The target is the bacterial vanillate O-demethylase oxidoreductase VanB, possibly just one domain of it: MDNTEYSDRIERSVVIQASRGRVWRALTSAEEFGRWFGVDLKGQTFVAGQQTRGQTIYPGYEHMKFDVVVERIEAMDVFSFRWHPYAVDPTVDYSQEPATLVTFTLTEAPRNGTLLAVVESGFDHVPAHRRLEAFGMNSRAWEYQMNNIGQYIATYPGEQGRR

The starting binder is a nanobody of 121 residues: QLQLVESGGGLVQAGGSMRLSCAASGTISDYSMGWHRQAPGKQRELVARINGQVTHYDDSVKGRFTISRDNTKNTVYLQMNSLKVEDTAVYYCAAEKPRVPTFSGKFETYWGQGTQVTVSS

Folding the sequences together gives this model.
Amino acid sequence: MDNTEYSDRIERSVVIQASRGRVWRALTSAEEFGRWFGVDLKGQTFVAGQQTRGQTIYPGYEHMKFDVVVERIEAMDVFSFRWHPYAVDPTVDYSQEPATLVTFTLTEAPRNGTLLAVVESGFDHVPAHRRLEAFGMNSRAWEYQMNNIGQYIATYPGEQGRR
Amino acid sequence: QLQLVESGGGLVQAGGSMRLSCAASGTISDYSMGWHRQAPGKQRELVARINGQVTHYDDSVKGRFTISRDNTKNTVYLQMNSLKVEDTAVYYCAAEKPRVPTFSGKFETYWGQGTQVTVSS
Repeated sequence: MDNTEYSDRIERSVVIQASRGRVWRALTSAEEFGRWFGVDLKGQTFVAGQQTRGQTIYPGYEHMKFDVVVERIEAMDVFSFRWHPYAVDPTVDYSQEPATLVTFTLTEAPRNGTLLAVVESGFDHVPAHRRLEAFGMNSRAWEYQMNNIGQYIATYPGEQGRR
Repeated sequence: QLQLVESGGGLVQAGGSMRLSCAASGTISDYSMGWHRQAPGKQRELVARINGQVTHYDDSVKGRFTISRDNTKNTVYLQMNSLKVEDTAVYYCAAEKPRVPTFSGKFETYWGQGTQVTVSS
């Protein structure tokens, strides 16, 4: 992995052969989000301005928690939240660090597909001693997660979206 | 463990094209597959990566190189077009996946032995 450089932002995208509504539900239903992301969010709802917390579903990694403050929910268009990237050390209180912003956007793609893009920004404010590693690990993570949501939707094409 | 064997390297003139192949000894569908290169006197650098349908390219190769995969043949390809002398390097195939969730930081990583690409002016 190339760990010698970083940027203030990570950008990744995937074209998903599914409707915008289906992709939107996979992003913004907390339970569905957790299923492809790998965290338990059953019974939760993303609410702008509020915290959403969940545990990883993987045994031995219970200390690695999903812990976000939801920022924007603009139906069928933008979903964003703030968190702390690569927050994997259980002895560290990451809440004292500035958060990065994760922003998902949906646009049209050919053949009735959906272009899902994710941008994580604000790495310039991550403490210098961990910034390069956090950027590198989250860059890799978003590549996997963009594939994961695509595979999840392909496996569960779902009901038709409600209007 | 997963073994990777690169092929397709050799000598090519600037402006030419070449396709590298990487044959895996087992199933690669769960792996992020990539090509890295190491030029003489330089550090190994990422060229391209593919995870499912999600691709990423180093800026120096965008628009000229295309990574692709055939999971049924456990093979990854790098199509290199408009080759430049500065593309001369040993090219390495890599396979990588997280051992657990993608945010855990623990990865299984496998490397091939490399194939030489030499671009002459």

Numbering runs sequentially along each chain, not by an antibody scheme. The site on the target includes a helical stretch bearing Arg140, Glu143, Tyr144, Met146 and Asn147, strand residues Arg12 and Val14, and a largely hydrophobic patch of Phe37, Thr56, Tyr58, Tyr61 and Met64. The nanobody's CDR1 loop meets the helix, CDR2 spans helix and strand, and CDR3 covers both helix and patch.

All structures and changes in binding here are computed predictions, and none has been confirmed by measurement. Each step edits the best design so far, called the reference.

## Step 1: S104M

Is S104M predicted to improve on the starting design? No, it is a step backward.

Ser104 in CDR3 only grazes the target's Tyr61, Met64 and Tyr86. With methionine, the nanobody cannot be placed reliably on the target, which suggests that a long, nonpolar side chain is hard to accommodate here.

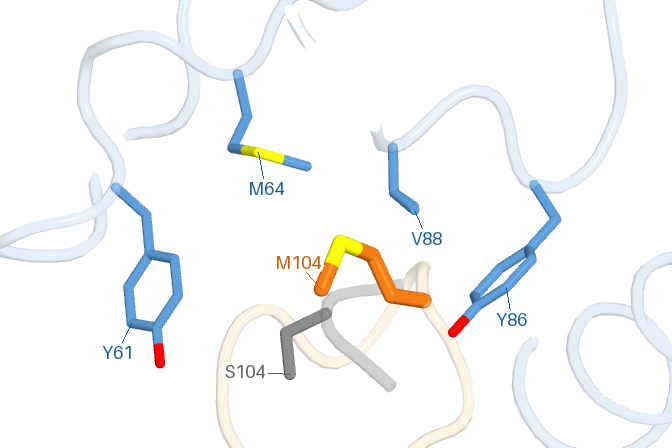
S104M is shown with the old side chain in gray, the new one in orange, and target residues Tyr61, Met64, Tyr86 and Val88 in blue. The close-ups each come from a single predicted structure, whose polar contacts are dashed; the description keeps to bonds found in a majority of the models.

## Step 2: S32I

Would S32I be a step backward for this binder? Yes, predicted binding worsens sharply.

Ser32 in CDR1 rests against the target's Tyr144, and the isoleucine variant has no dependable binding arrangement. Isoleucine branches right beside the backbone, so it may put bulk where there is little room.

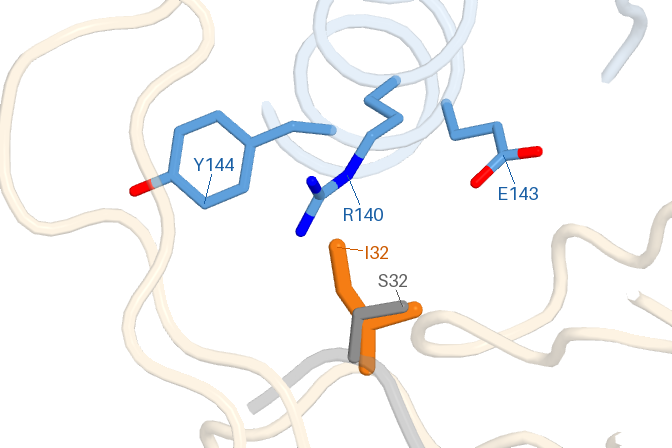
S32I is shown with target residues Arg140, Glu143 and Tyr144.

## Step 3: S32M

Which is expected to bind more tightly, the S32M variant or the reference? The variant, by a wide margin.

Met32 keeps the contact with the target's Tyr144 and also reaches Arg140 and Glu143, although the binder's Asn51 loses its packing against Tyr144. Unbranched and flexible, methionine can probably stretch along these helical side chains in a way that serine and isoleucine cannot. This variant becomes the reference.

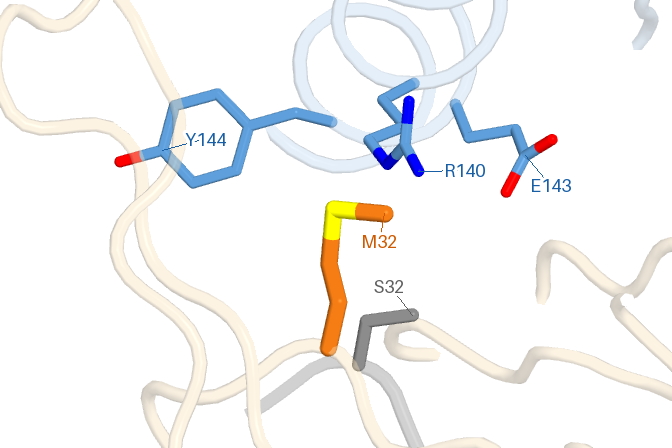
S32M is shown with target residues Arg140, Glu143 and Tyr144.

## Step 4: H56A + T102V

In predicted binding, is H56A + T102V an improvement or a regression? A large regression.

His56 in CDR2 lies against the target's Arg12 and Glu143, whereas alanine makes no lasting contact. In CDR3, Thr102 only brushes the target's Phe37, Gly38 and Gln145, while valine settles against Tyr144. The binder's Val54 also loses its hold on target Met146 and Asn147. A loosened CDR2 is a plausible cause, but the edits come together, so neither can be blamed alone.

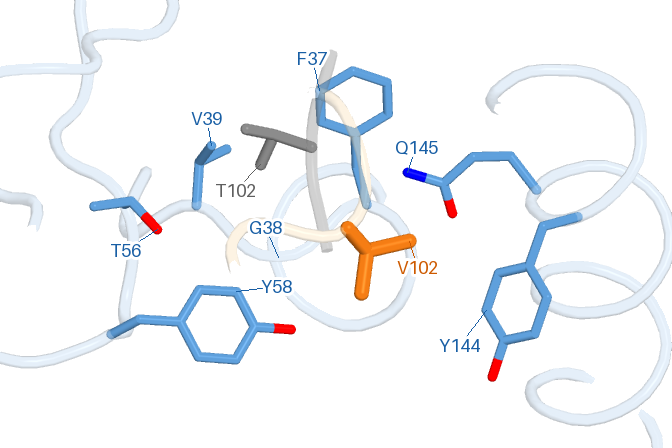
T102V is shown with target residues including Phe37, Gly38, Tyr144 and Gln145.

## Step 5: P101V

Is P101V predicted to be an improvement on the reference? No, it loses ground.

Pro101 in CDR3 sits against the target's Tyr58. Valine makes a backbone hydrogen bond to that residue and packs against Tyr144 and Gln145. Elsewhere, the binder's Asn51, Arg99 and Ser104 gain contacts with target Tyr144, Tyr61 and Tyr86, respectively. These gains do not explain the decline; perhaps proline's rigid ring helps hold the loop in shape.

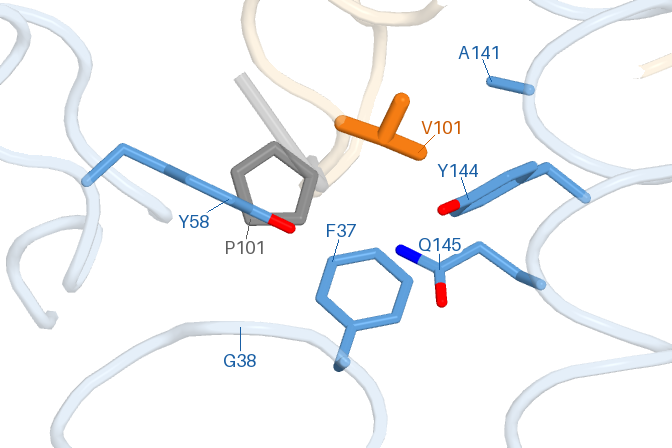
P101V is shown with target residues including Tyr58, Tyr144 and Gln145.

## Step 6: F103T

Would F103T set this binder back? Yes, modelled binding weakens.

Phe103 in CDR3 presses against the target's Phe37, while threonine manages only a glancing contact with Asn138. A small polar side chain probably cannot replace the broad hydrophobic face of a ring, even though the binder's Pro101 picks up target Tyr144.

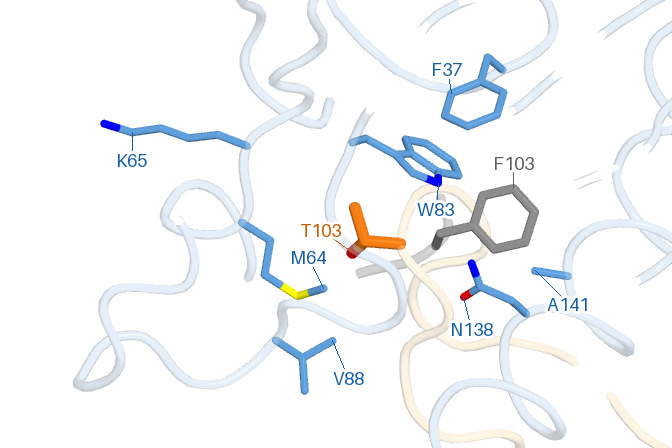
F103T is shown with target residues including Phe37, Met64, Trp83 and Asn138.

## Step 7: V100L

Compare the V100L variant with the reference: which is predicted to bind more tightly? Neither; they look equivalent.

Valine and leucine at this CDR3 position both lean on the target's Tyr58 and Tyr61. Either aliphatic side chain seems to suit these rings, and the extra carbon finds no new partner. The reference keeps Val100.

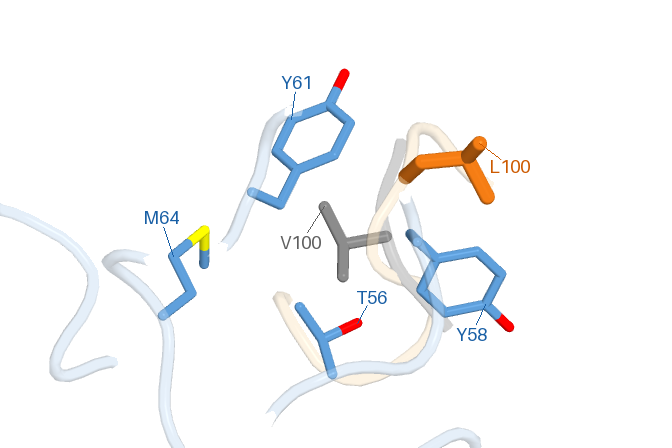
V100L is shown with target residues Thr56, Tyr58, Tyr61 and Met64.

## Step 8: R49N + P101V

Is R49N + P101V computed to be an improvement or a regression? A severe regression.

Arg49 in CDR2 forms a salt bridge with the target's Glu143, despite lying near the positive charges of target Arg12 and Arg140. Asparagine cannot form that bridge, and P101V removes the proline that rests on target Tyr58. The variant has no reliable bound structure. P101V is already unfavorable alone, and the larger drop here suggests that losing the arginine adds to the harm.

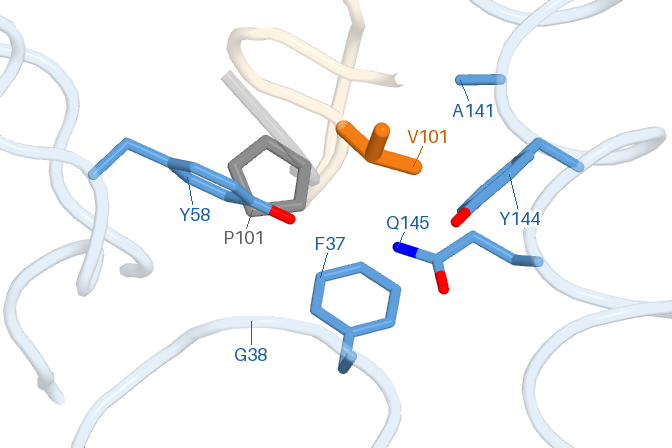
P101V is shown with target residues including Phe37, Tyr58 and Tyr144.

## Step 9: V54L

Does V54L improve predicted binding? No, it is a step backward.

Val54 in CDR2 nestles against the target's Val14, Met146 and Asn147, and leucine touches the same residues. The contacts leave the loss unexplained, though the more compact valine may simply fit better.

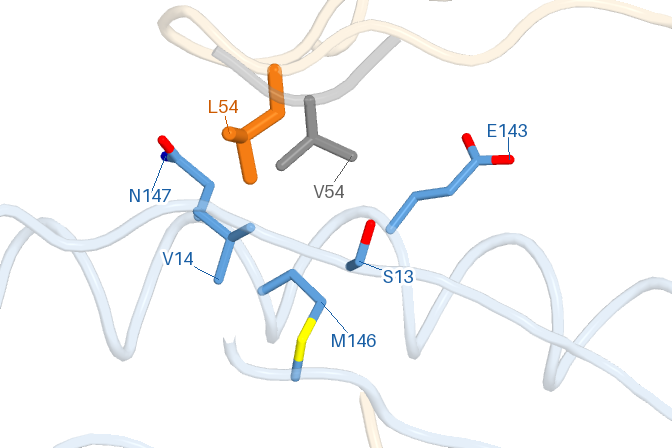
V54L is shown with target residues including Val14, Met146 and Asn147.

## Step 10: R49D + N51H

Would R49D + N51H be a step backward? Yes, binding is predicted to be much weaker.

In CDR2, Asp49 puts a negative charge near the target's Glu143, where there was a salt bridge. Asn51 hydrogen-bonds to the backbone of that glutamate and packs against target Asn147. His51 gives up the backbone bond, but bonds to Asn147 and packs against it and Tyr144. The binder's Phe107 also gains target Met137. Charge repulsion may outweigh these gains, though the two edits are not tested separately.

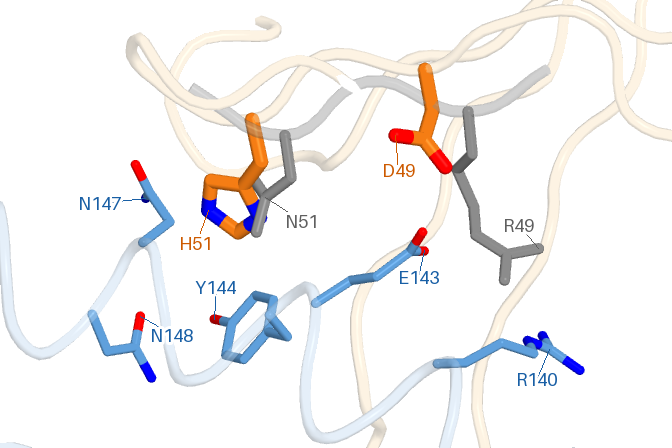
R49D + N51H is shown with target residues including Arg140, Glu143, Tyr144 and Asn147.

## Step 11: P98Y + R99F

Which is expected to hold the target more tightly, P98Y + R99F or the reference? The reference, by far.

In CDR3, Pro98 lies against the target's Tyr144, while Arg99 has no regular partner. With aromatic rings at both positions, no convincing bound arrangement emerges. Added bulk, lost rigidity or lost charge could each contribute.

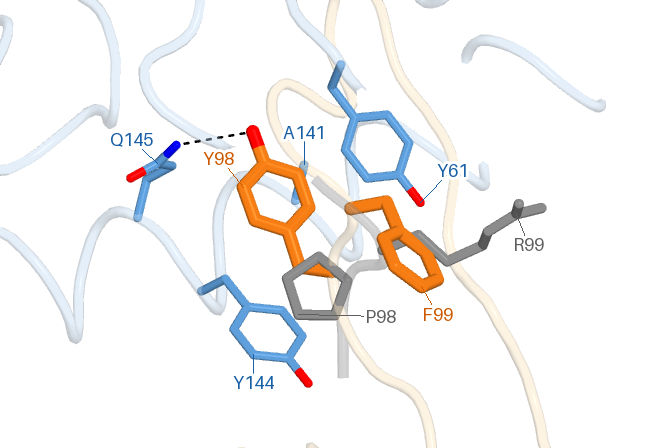
P98Y + R99F is shown with target residues Tyr61, Ala141, Tyr144 and Gln145.

## Step 12: R49Q

In modelled binding, is R49Q an improvement or a regression? A large regression.

Glutamine is long and polar but uncharged, and the variant's position on the target becomes uncertain. Because this edit comes alone, it points to the importance of the binder's Arg49. Its salt bridge to target Glu143 probably outweighs any repulsion from the target's nearby arginines.

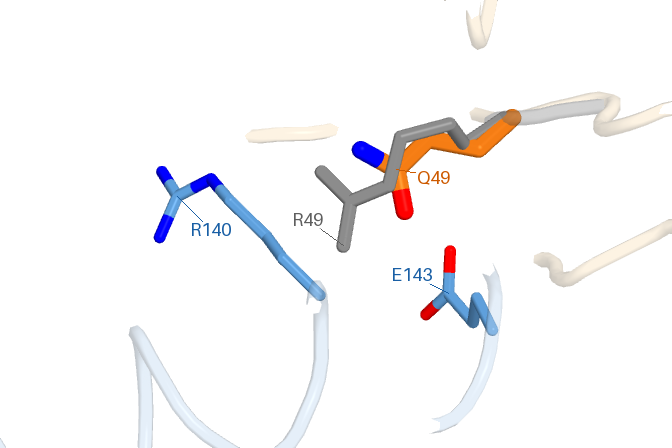
R49Q is shown laid onto the earlier design's pose, with target residues Arg140 and Glu143.

## Step 13: F103Y

Is F103Y predicted to improve on the reference? No, the two are roughly equal.

Tyr103 keeps the contact with the target's Phe37 and adds Gly38, Val39, Tyr58 and Met64, with hydrogen bonds to Thr56 and the backbone of Met64. The ring appears to be what matters, and the new bonds may only repay the cost of taking a hydroxyl out of water. Phe103 stays in the reference.

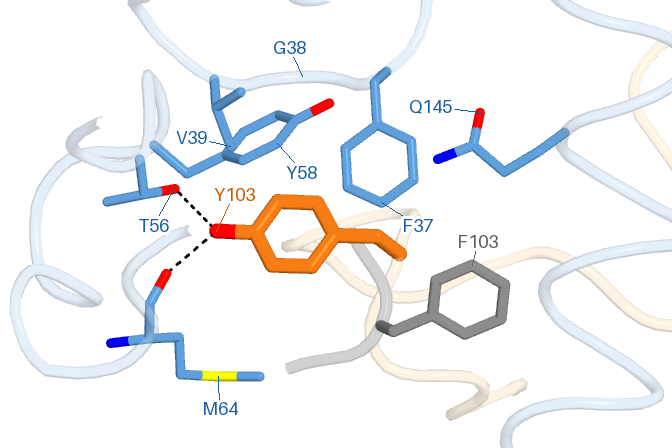
F103Y is shown with target residues including Phe37, Val39, Thr56 and Met64.

## Step 14: F103L

Would F103L be a setback? Yes, computed binding worsens.

Leu103 leaves the target's Phe37 for Thr56, Met64 and Lys65, while the binder's Asn51 and Pro101 gain contact with target Tyr144. Taken with the threonine and tyrosine variants, this suggests that hydrophobicity alone is not enough and that the position prefers an aromatic ring.

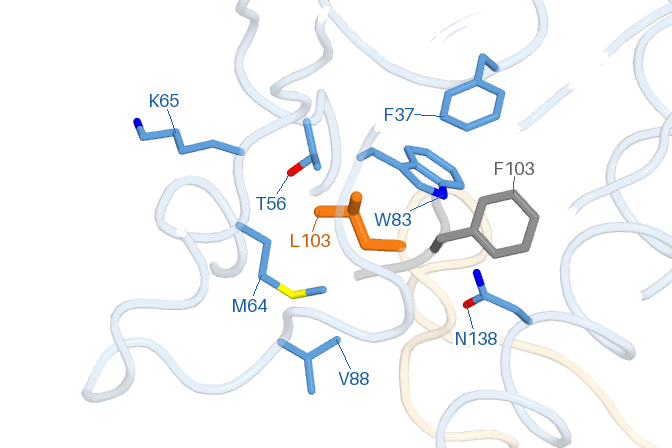
F103L is shown with target residues including Phe37, Thr56, Met64 and Lys65.

## Step 15: M32A

Compare the M32A variant with the reference: which is predicted to bind more tightly? The reference does, and the gap is large.

Ala32 still touches the target's Tyr144 but no longer reaches Arg140 or Glu143. New contacts with Tyr144, through packing by the binder's Asn51 and a backbone hydrogen bond from its Glu96, do not compensate. Methionine's reach again looks like the source of its advantage.

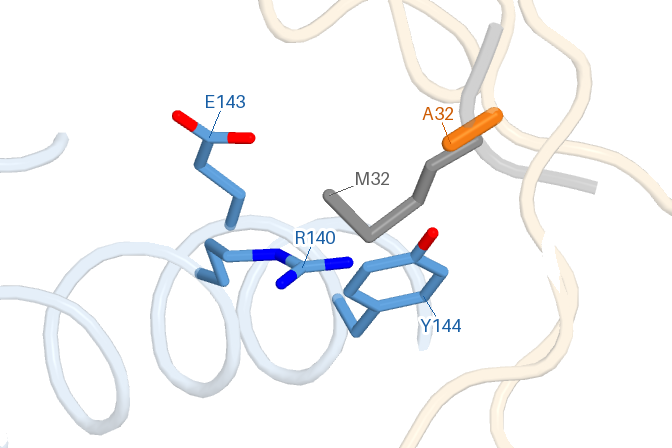
M32A is shown with target residues Arg140, Glu143 and Tyr144.

## Step 16: R99Y

Is R99Y expected to be an improvement or a regression? A regression.

Neither arginine nor tyrosine at this CDR3 position keeps in contact with the target, so the contacts offer no explanation. An indirect effect on loop shape or overall charge is possible.

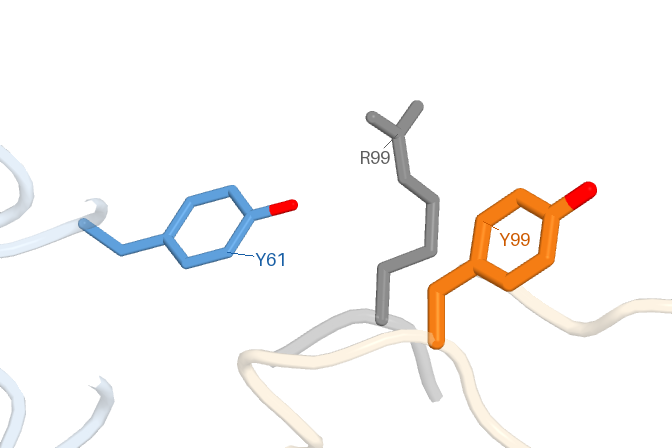
R99Y is shown with target residue Tyr61.

## Step 17: T55I + T102V

Is T55I + T102V predicted to improve on the reference? Yes, it is an improvement.

Position 55 in CDR2 has no stable target contact before or after. In CDR3, valine swaps threonine's hydroxyl for a methyl group, and a marginal contact becomes packing against the target's Ala141, Tyr144 and Gln145. The binder's Pro101 gains target Thr56, and its Phe103 gains target Gln145.

Better nonpolar packing is a reasonable reading, but T102V is never tried alone and also appears in the losing pair of step 4, so the credit belongs to the combination. Both edits enter the reference.

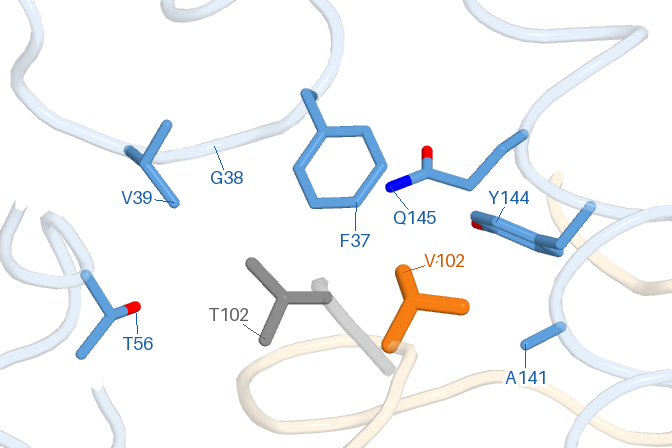
T102V is shown with target residues including Ala141, Tyr144 and Gln145.

## Step 18: K106P

Would K106P be a step backward? No, it is a predicted step forward.

Lys106 in CDR3 has no lasting target contact, and proline only skims the target's Tyr86 and Met137. The larger changes are nearby. The binder's Phe103 gains target Val39 and Lys65, its Val102 trades target Ala141 and Tyr144 for Met64, and its Pro101 lets go of target Thr56. Proline restricts the backbone, so it may favor a loop shape that fits the hydrophobic patch better. The edit is kept.

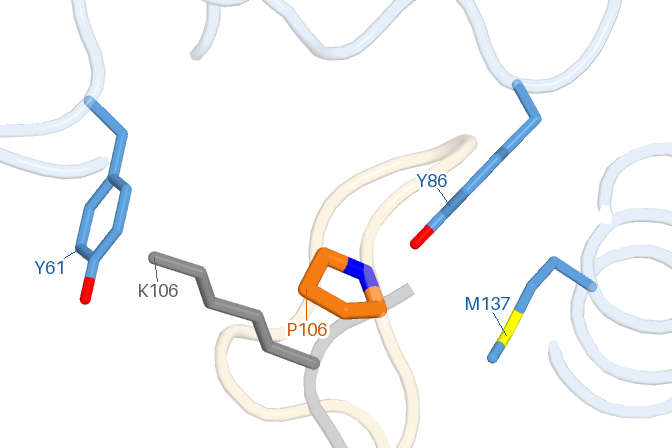
K106P is shown with target residues Tyr61, Tyr86 and Met137.

## The resulting design

The best design carries S32M + T55I + T102V + K106P and is predicted to bind far better than the start, with a confidently modelled interface: QLQLVESGGGLVQAGGSMRLSCAASGTISDYMMGWHRQAPGKQRELVARINGQVIHYDDSVKGRFTISRDNTKNTVYLQMNSLKVEDTAVYYCAAEKPRVPVFSGPFETYWGQGTQVTVSS

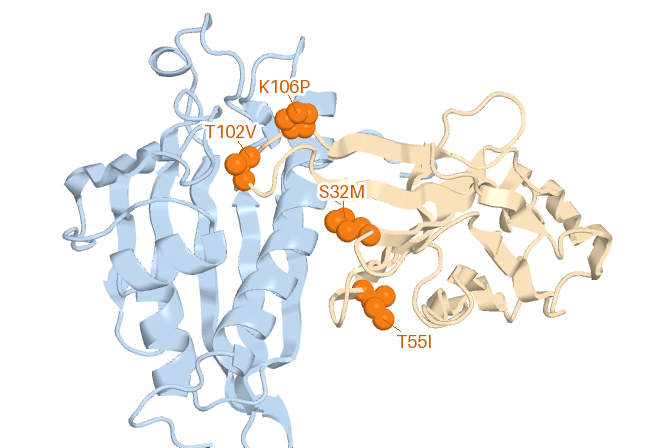
The whole final complex is shown with the target in pale blue, the binder in pale orange, and the side chains that differ from the start as orange spheres.

What, then, does this target want from a binder? Along its helix, the predictions favor a long, unbranched methionine at binder position 32, lying against target Arg140 and Tyr144, and a positive arginine at 49, paired with target Glu143. They also prefer a compact valine at 54. The binder's Asn51, His56 and Pro98 look worth keeping, though they are changed only in pairs. Its Glu96, which forms a salt bridge with target Arg140, and its Phe107, which packs along the helix, are never varied.

Over the hydrophobic patch, the predictions favor valine or leucine at binder position 100, proline at 101, and phenylalanine or tyrosine at 103 to meet target Phe37. They favor valine at 102 together with isoleucine at 55, and proline at 106. Position 104 suits a small serine, which in the final model hydrogen-bonds to the target's Asn138 and the backbone of its Tyr86.

The predictions argue against short or beta-branched side chains at 32, neutral or acidic replacements at 49, leucine at 54, aromatic residues at 99, valine at 101, loss of the ring at 103, and methionine at 104.